The target is an excisionase family DNA-binding protein from Marinimicrobium. Its binding site is mostly helical, a stretch of nonpolar side chains with charged residues among and beside them.

Target sequence: MTQGMTKEAAAERLNASEAFVQRMIEKGRLAPDEAGLLDPQRVDDLAQLLERLRENGVGTVIGLIDEELGPVDNA

The binder is a 73-residue miniprotein of three helices.

Starting sequence: SGEDEEYMRETKEMLREDAKGATPEQAERLKIPLKWMLEIAKDYLEHVKGDPKAIKDEKMAIELQEVMLELLA

Structure prediction before any mutation:
């Protein structure tokens, strides 16, 4: 049984507002339980993505494209 | 900002070559995570406070994602 995380704690983990957390709930990226608590693993996964985007957003996008397509040799 | 413009132009050329090399199946598979990441980045940008460097980099990343989605269309 996984211990839940409040929206306030999730916002702090994500370095974002509670409004952002609420938007992630609305888009189905975070799913609160009956008590309104969030899965800490899903919050942490999102936090890691956001950290990558903050550190090197362009590189994160290029990495996704390269991973899916592989390097292209156009010599 | 002339350096940023040149970097973006060169990166977009790279994306054009990548898109030309993609099979239809690869293009469809890429669109899903690319759209997903684009929407998260846009939502996050509206709620992020503070770091001007991170905000600029995030905007550049969004632009590249939009360009690539158009090329794959």
């Amino acid at each position: 049984m996984t211990q839940g995380m409040t929206k306030e704690a999730a916002a702090e983990r994500l370095n974002a507002s509670e409004a952002f957390v609420q938007r992630m709930i609305e888009k189905g990226r975070l799913a609160p339980d009956e008590a309104g608590l969030l899965d800490p693993q899903r919050v942490d996964d999102l936090a890691q993505l956001l950290e990558r985007l903050r550190e090197n957003g362009v590189g994160t996008v290029i990495g996704l494209i390269d991973e899916e397509l592989g390097p292209v040799d156009n010599a | 900002s002339g350096e940023d413009e040149e970097y973006m132009r060169e990166t977009k050329e790279m994306l054009r070559e990548d898109a030309k090399g993609a099979t239809p199946e690869q293009a469809e598979r890429l669109k899903i995570p690319l759209k997903w990441m684009l929407e998260i980045a846009k939502d996050y940008l509206e709620h992020v406070k503070g770091d001007p460097k991170a905000i600029k980099d995030e905007k550049m990343a969004i632009e590249l994602q939009e360009v690539m989605l158009e090329l794959l269309a």

Every complex described here is a computed model, and every outcome is a prediction rather than a measurement. Each mutant is compared with the template, the best design so far, which at first is the starting sequence. Edits are always to the binder.

## Mutant 1: Q26→W + H47→M

In helix 2, Q26 rests on target L69 and H47 on target A19 and F20. Changing both reduces predicted binding. The mutant cannot be placed reliably on the target, so no contacts explain the loss, and neither edit can be singled out.

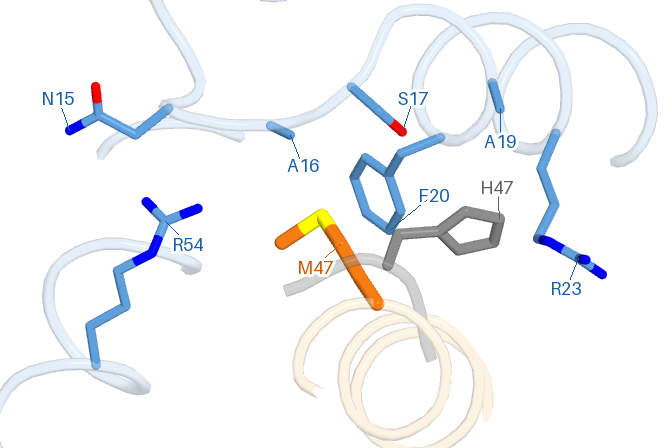
H47→M near target A19 and F20, with the old side chain gray, the new one orange and target residues blue. Throughout, dashed lines are the polar contacts of just the one model drawn; some don't hold up in repeat predictions, and the text doesn't count them.

## Mutant 2: I40→D

I40, in helix 2, lies against target R29, L46 and L49. Aspartate here is computed to be strongly unfavorable. No dependable binding geometry emerges, probably because burying a charge against leucines strips it of water with little in return.

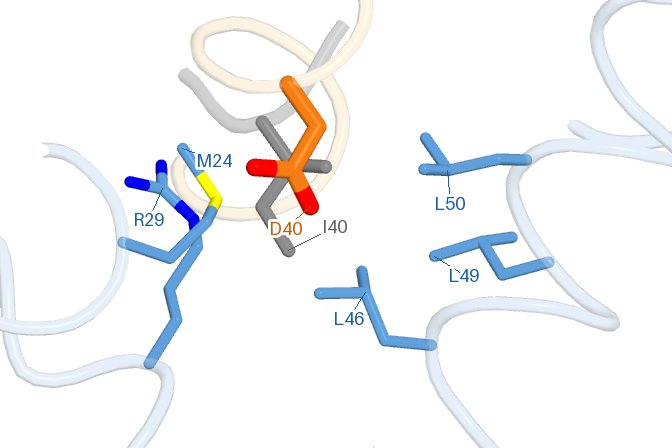
I40→D beside target R29, L46 and L49.

## Mutant 3: M37→V

M37 reaches from helix 2 to target L53, T60 and L64. With valine, predicted binding is essentially unchanged, and the template stays. The shorter side chain loses T60 but keeps both leucines, which apparently suffices.

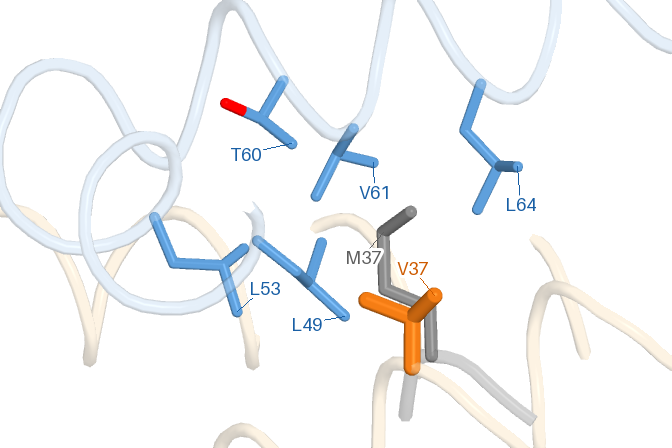
M37→V among target L53, T60 and L64.

## Mutant 4: E39→Q

E39 of helix 2 forms a salt bridge with target K27. Removing its charge is computed to be about neutral, and the edit is not kept. Q39 still touches K27 and hydrogen-bonds to target R29. That may offset the lost ion pairs, including one between binder D43 and target K27.

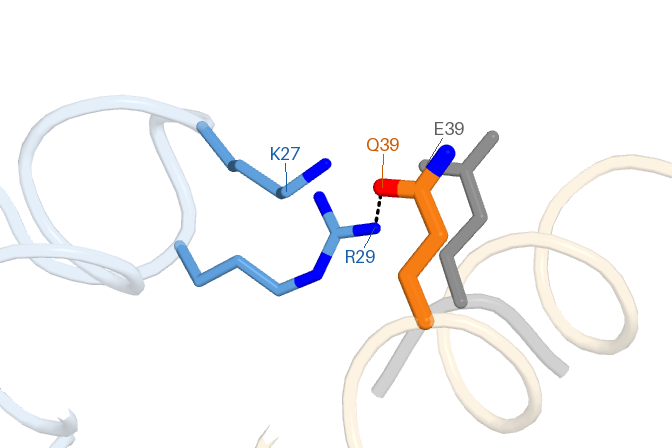
E39→Q with target K27 and R29.

## Mutant 5: Q26→L + D57→S

Q26 touches target L69, whereas D57, in helix 3, has no consistent partner. The double mutant is a poorer predicted binder. Its position on the target is too uncertain to reveal a cause, and either edit could be responsible.

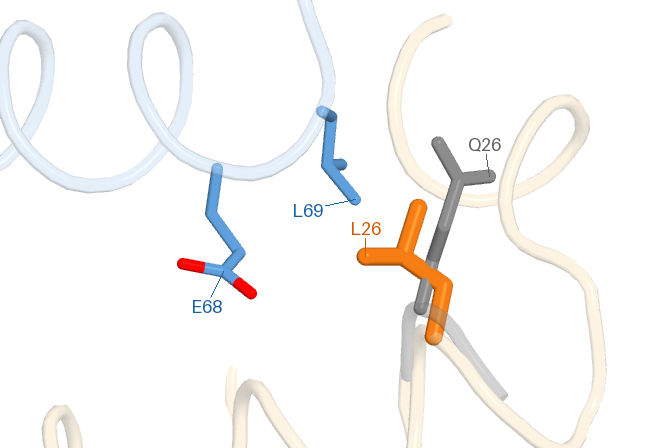
Q26→L near target E68 and L69, with the mutant overlaid on the template's pose.

## Mutant 6: D57→N

D57, which lacks a stable target contact, becomes an amide of similar size. Predicted binding is improved, and this mutant becomes the template. N57 hydrogen-bonds to the backbone of target R54 and E55. The likely reason is that asparagine can donate hydrogen bonds to carbonyl oxygens, which aspartate cannot.

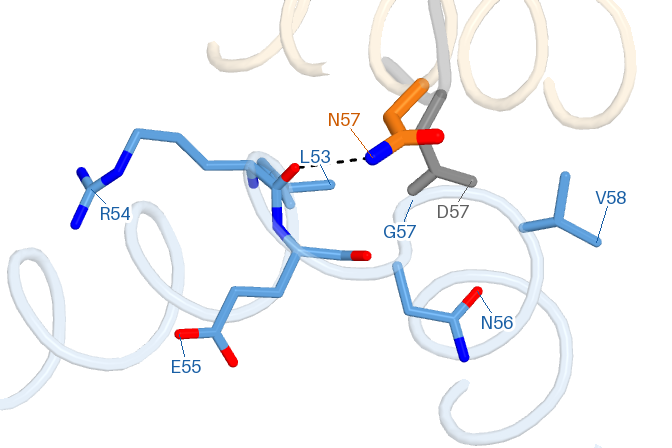
D57→N beside target R54 and E55.

## Mutant 7: A61→R

A61, in helix 3, sits against target G57. Arginine is expected to reduce affinity sharply. The model finds no convincing complex. Glycine lets a neighboring helix come very close, so there is probably no room for a long, charged side chain.

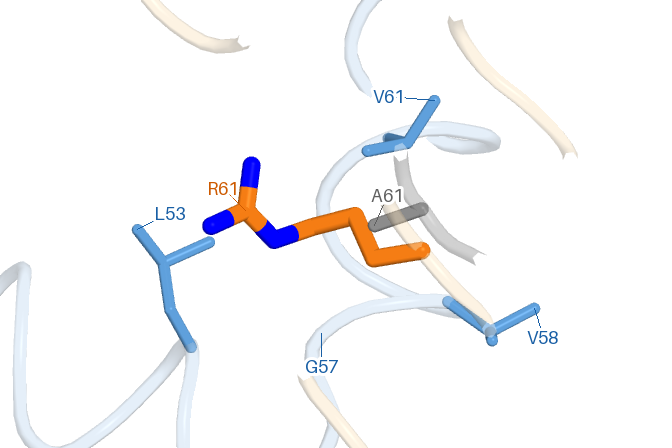
A61→R facing target G57, V58 and V61.

## Mutant 8: L34→F + E58→Q

L34 of helix 2 contacts target L64, and E58 of helix 3 contacts target L53. Together these edits are predicted to weaken binding. F34 spreads over target V61, L64 and I65, but Q58 only grazes target L53 and R54, and binder M37 loses target T60. The ring may disturb nearby packing, though the two edits are not tested apart.

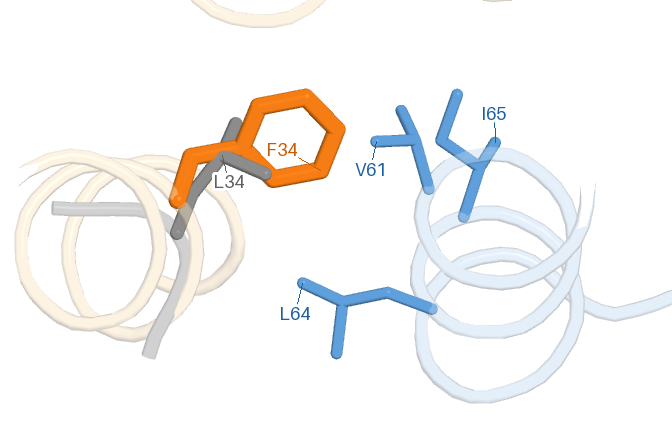
L34→F with target V61, L64 and I65.

## Mutant 9: D18→K + W36→G

D18, in helix 1, lies near the like charge of target D66, while W36, in helix 2, leans on target R29. The pair is computed to be favorable, and both edits enter the template. K18 forms a salt bridge with D66, and G36 hardly reaches R29. Turning repulsion into attraction is a plausible explanation, but neither edit's share is isolated.

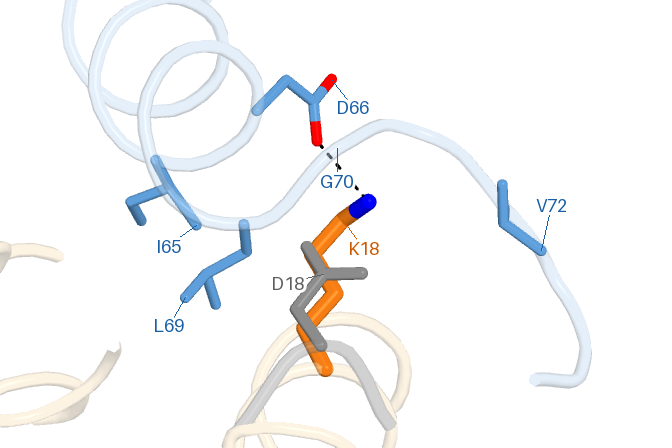
D18→K near target I65, D66 and L69.

## Mutant 10: N57→L

N57 lies against target R54 and hydrogen-bonds to the backbone there and at target E55. Leucine gives a poorer predicted binder. It merely brushes those residues and has no polar group to offer, which supports the idea that this position depends on hydrogen bonding.

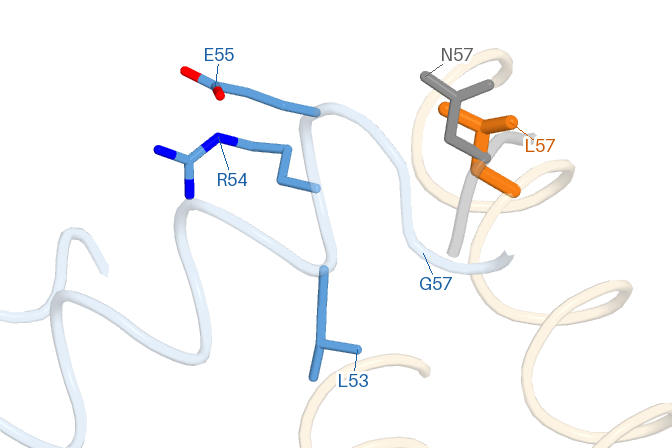
N57→L beside target R54 and E55.

## Mutant 11: M37→R + I40→T

In the current template, M37 covers target T60, V61 and L64, and I40 meets target R29, L46 and L49. Predicted binding is greatly reduced. No trustworthy bound arrangement remains. A charge and a hydroxyl probably suit this largely nonpolar surface badly, although their separate costs are unknown.

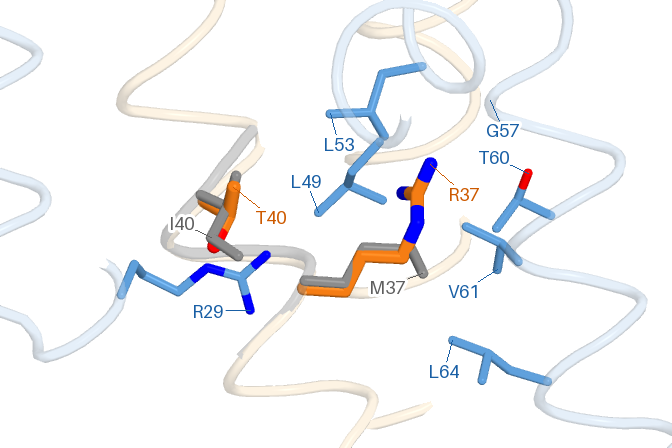
M37→R + I40→T with target R29, L49, T60, V61 and L64.

## Mutant 12: E58→L

E58 now makes only glancing contact with target L53 and R54. Leucine is expected to enhance affinity substantially, and it joins the template. L58 settles against L53, and binder P33 gains target E68, while binder I40 loses target L49 and binder R29 loses its salt bridge to target E68. The gain likely comes from giving an exposed leucine a hydrophobic partner in place of a carboxylate.

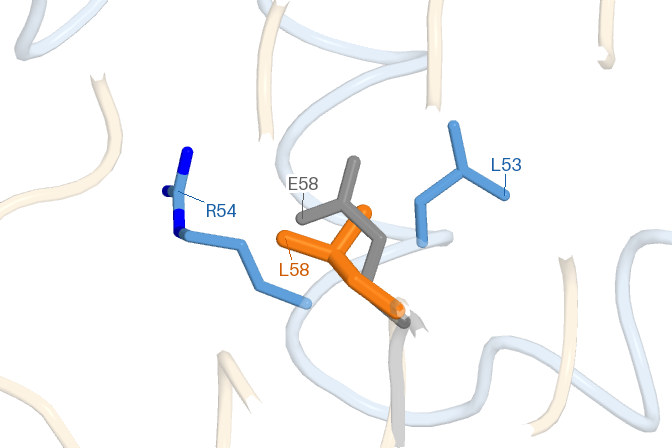
E58→L next to target L53 and R54.

## Mutant 13: L15→D

L15, in helix 1, only skims target I65. Aspartate is predicted to weaken binding severely. D15 makes fuller contact with I65, and binder M14 loses target I62. A charge against isoleucine is probably costly, and the leucine may also have helped hold the binder's own helices in place.

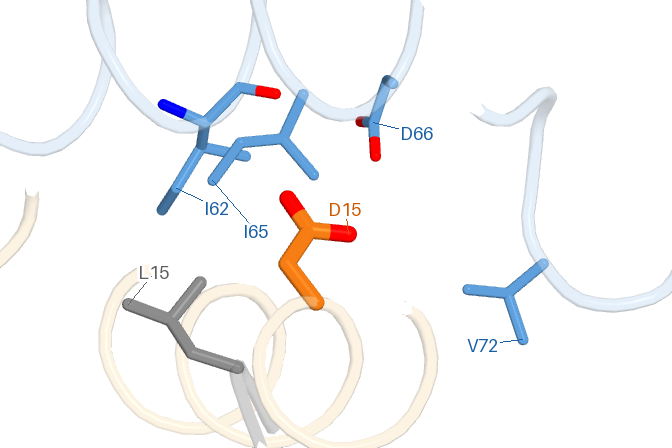
L15→D near target I62, I65 and D66.

## Mutant 14: P33→K + Y44→A

In helix 2, P33 touches target L64 and E68. Y44 nestles among target A16, F20, L50 and R54, hydrogen-bonding to R54 and to the backbone of target L14. The combination is computed to be unfavorable. K33 adds a salt bridge with E68, but A44 retains only faint contact with F20 and L50. Losing the tyrosine's ring and hydroxyl plausibly outweighs the gains, though neither edit is tested alone.

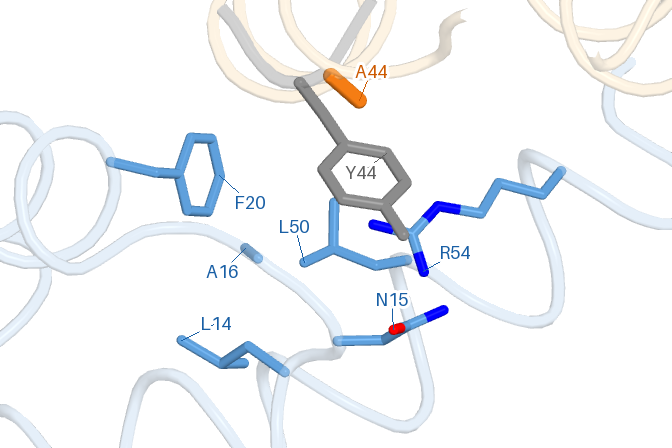
Y44→A among target L14, A16, F20, L50 and R54.

## Mutant 15: M14→F + L58→I

M14 of helix 1 rests on target I62, and L58 on target L53. Predicted binding is about the same, so the template is retained. Both new residues keep those partners, and I58 also reaches target R54. These positions appear to tolerate hydrophobic exchanges, at least in combination.

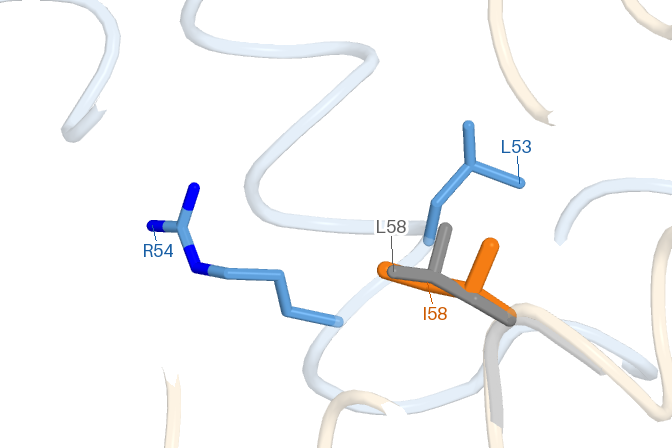
L58→I next to target L53 and R54.

## Mutant 16: L30→F + N57→D

L30, in helix 2, contacts target I65, E68 and L69, while N57 bonds to the backbone of target R54 and E55. This mutant is a far poorer predicted binder. D57 loses those hydrogen bonds. F30 adds target L64, but binder A22 and Q26 lose target L69, and binder P33 loses target L64. Mutant 6 suggests that aspartate accounts for some of the loss, and the ring may also push its neighbors away.

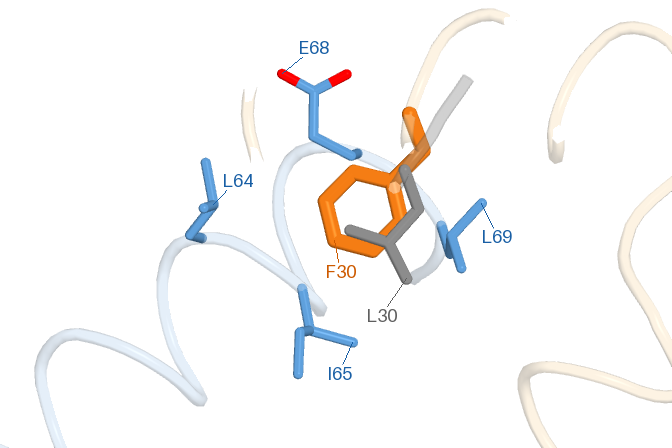
L30→F with target L64, I65, E68 and L69.

## Mutant 17: L30→V + L64→V

L30 lies on target I65, E68 and L69, and the binder's L64, in helix 3, on target V58. Shortening both leaves predicted binding roughly unchanged, and neither edit is carried forward. V30 gives up I65, while V64 keeps V58 and adds target V61, so the changes may balance.

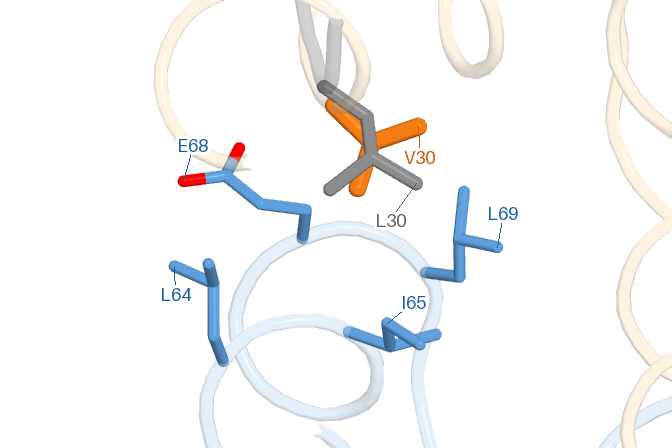
L30→V with target I65, E68 and L69.

## What the target wants

The best design is mutant 12, which carries D18→K + W36→G + D57→N + E58→L. It is a far better predicted binder than the start, and its interface is modeled with confidence.

Final sequence: SGEDEEYMRETKEMLREKAKGATPEQAERLKIPLKGMLEIAKDYLEHVKGDPKAIKNLKMAIELQEVMLELLA

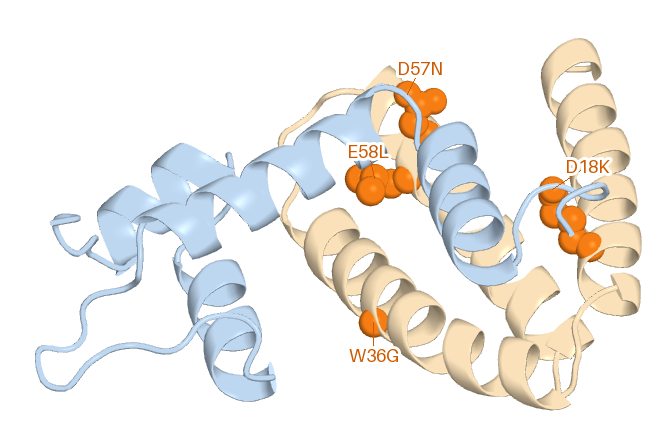
The final complex, with the target pale blue, the binder pale orange and side chains that differ from the start as orange spheres.

The predictions favor a hydrophobic binder face: I40 against target L46 and R29, M37 against target T60, V61 and L64, and leucine or perhaps isoleucine at position 58 against target L53. Binder positions 14, 30, 37 and 64 accept some nonpolar substitutions. Position 61 appears to need a small side chain opposite target G57, and Y44 is best kept for both its packing and its hydrogen bonds.

Polar residues are favored where they have a matching partner. Binder position 57 does best with asparagine, which bonds to the target backbone at R54 and E55. Binder K18, adopted together with G36, complements target D66. Binder E39 and D43 face the target's basic R23, K27 and R29, although glutamine serves about as well at 39.

The predictions argue against charges at the binder's nonpolar positions 15 and 40, and probably 37, against a bulky charged residue at 61, and against acidic side chains at 57 and 58. Extra contacts alone are a poor guide, since the mutants with phenylalanine at 30 or 34 touch more of the target at that position yet are predicted to bind less well.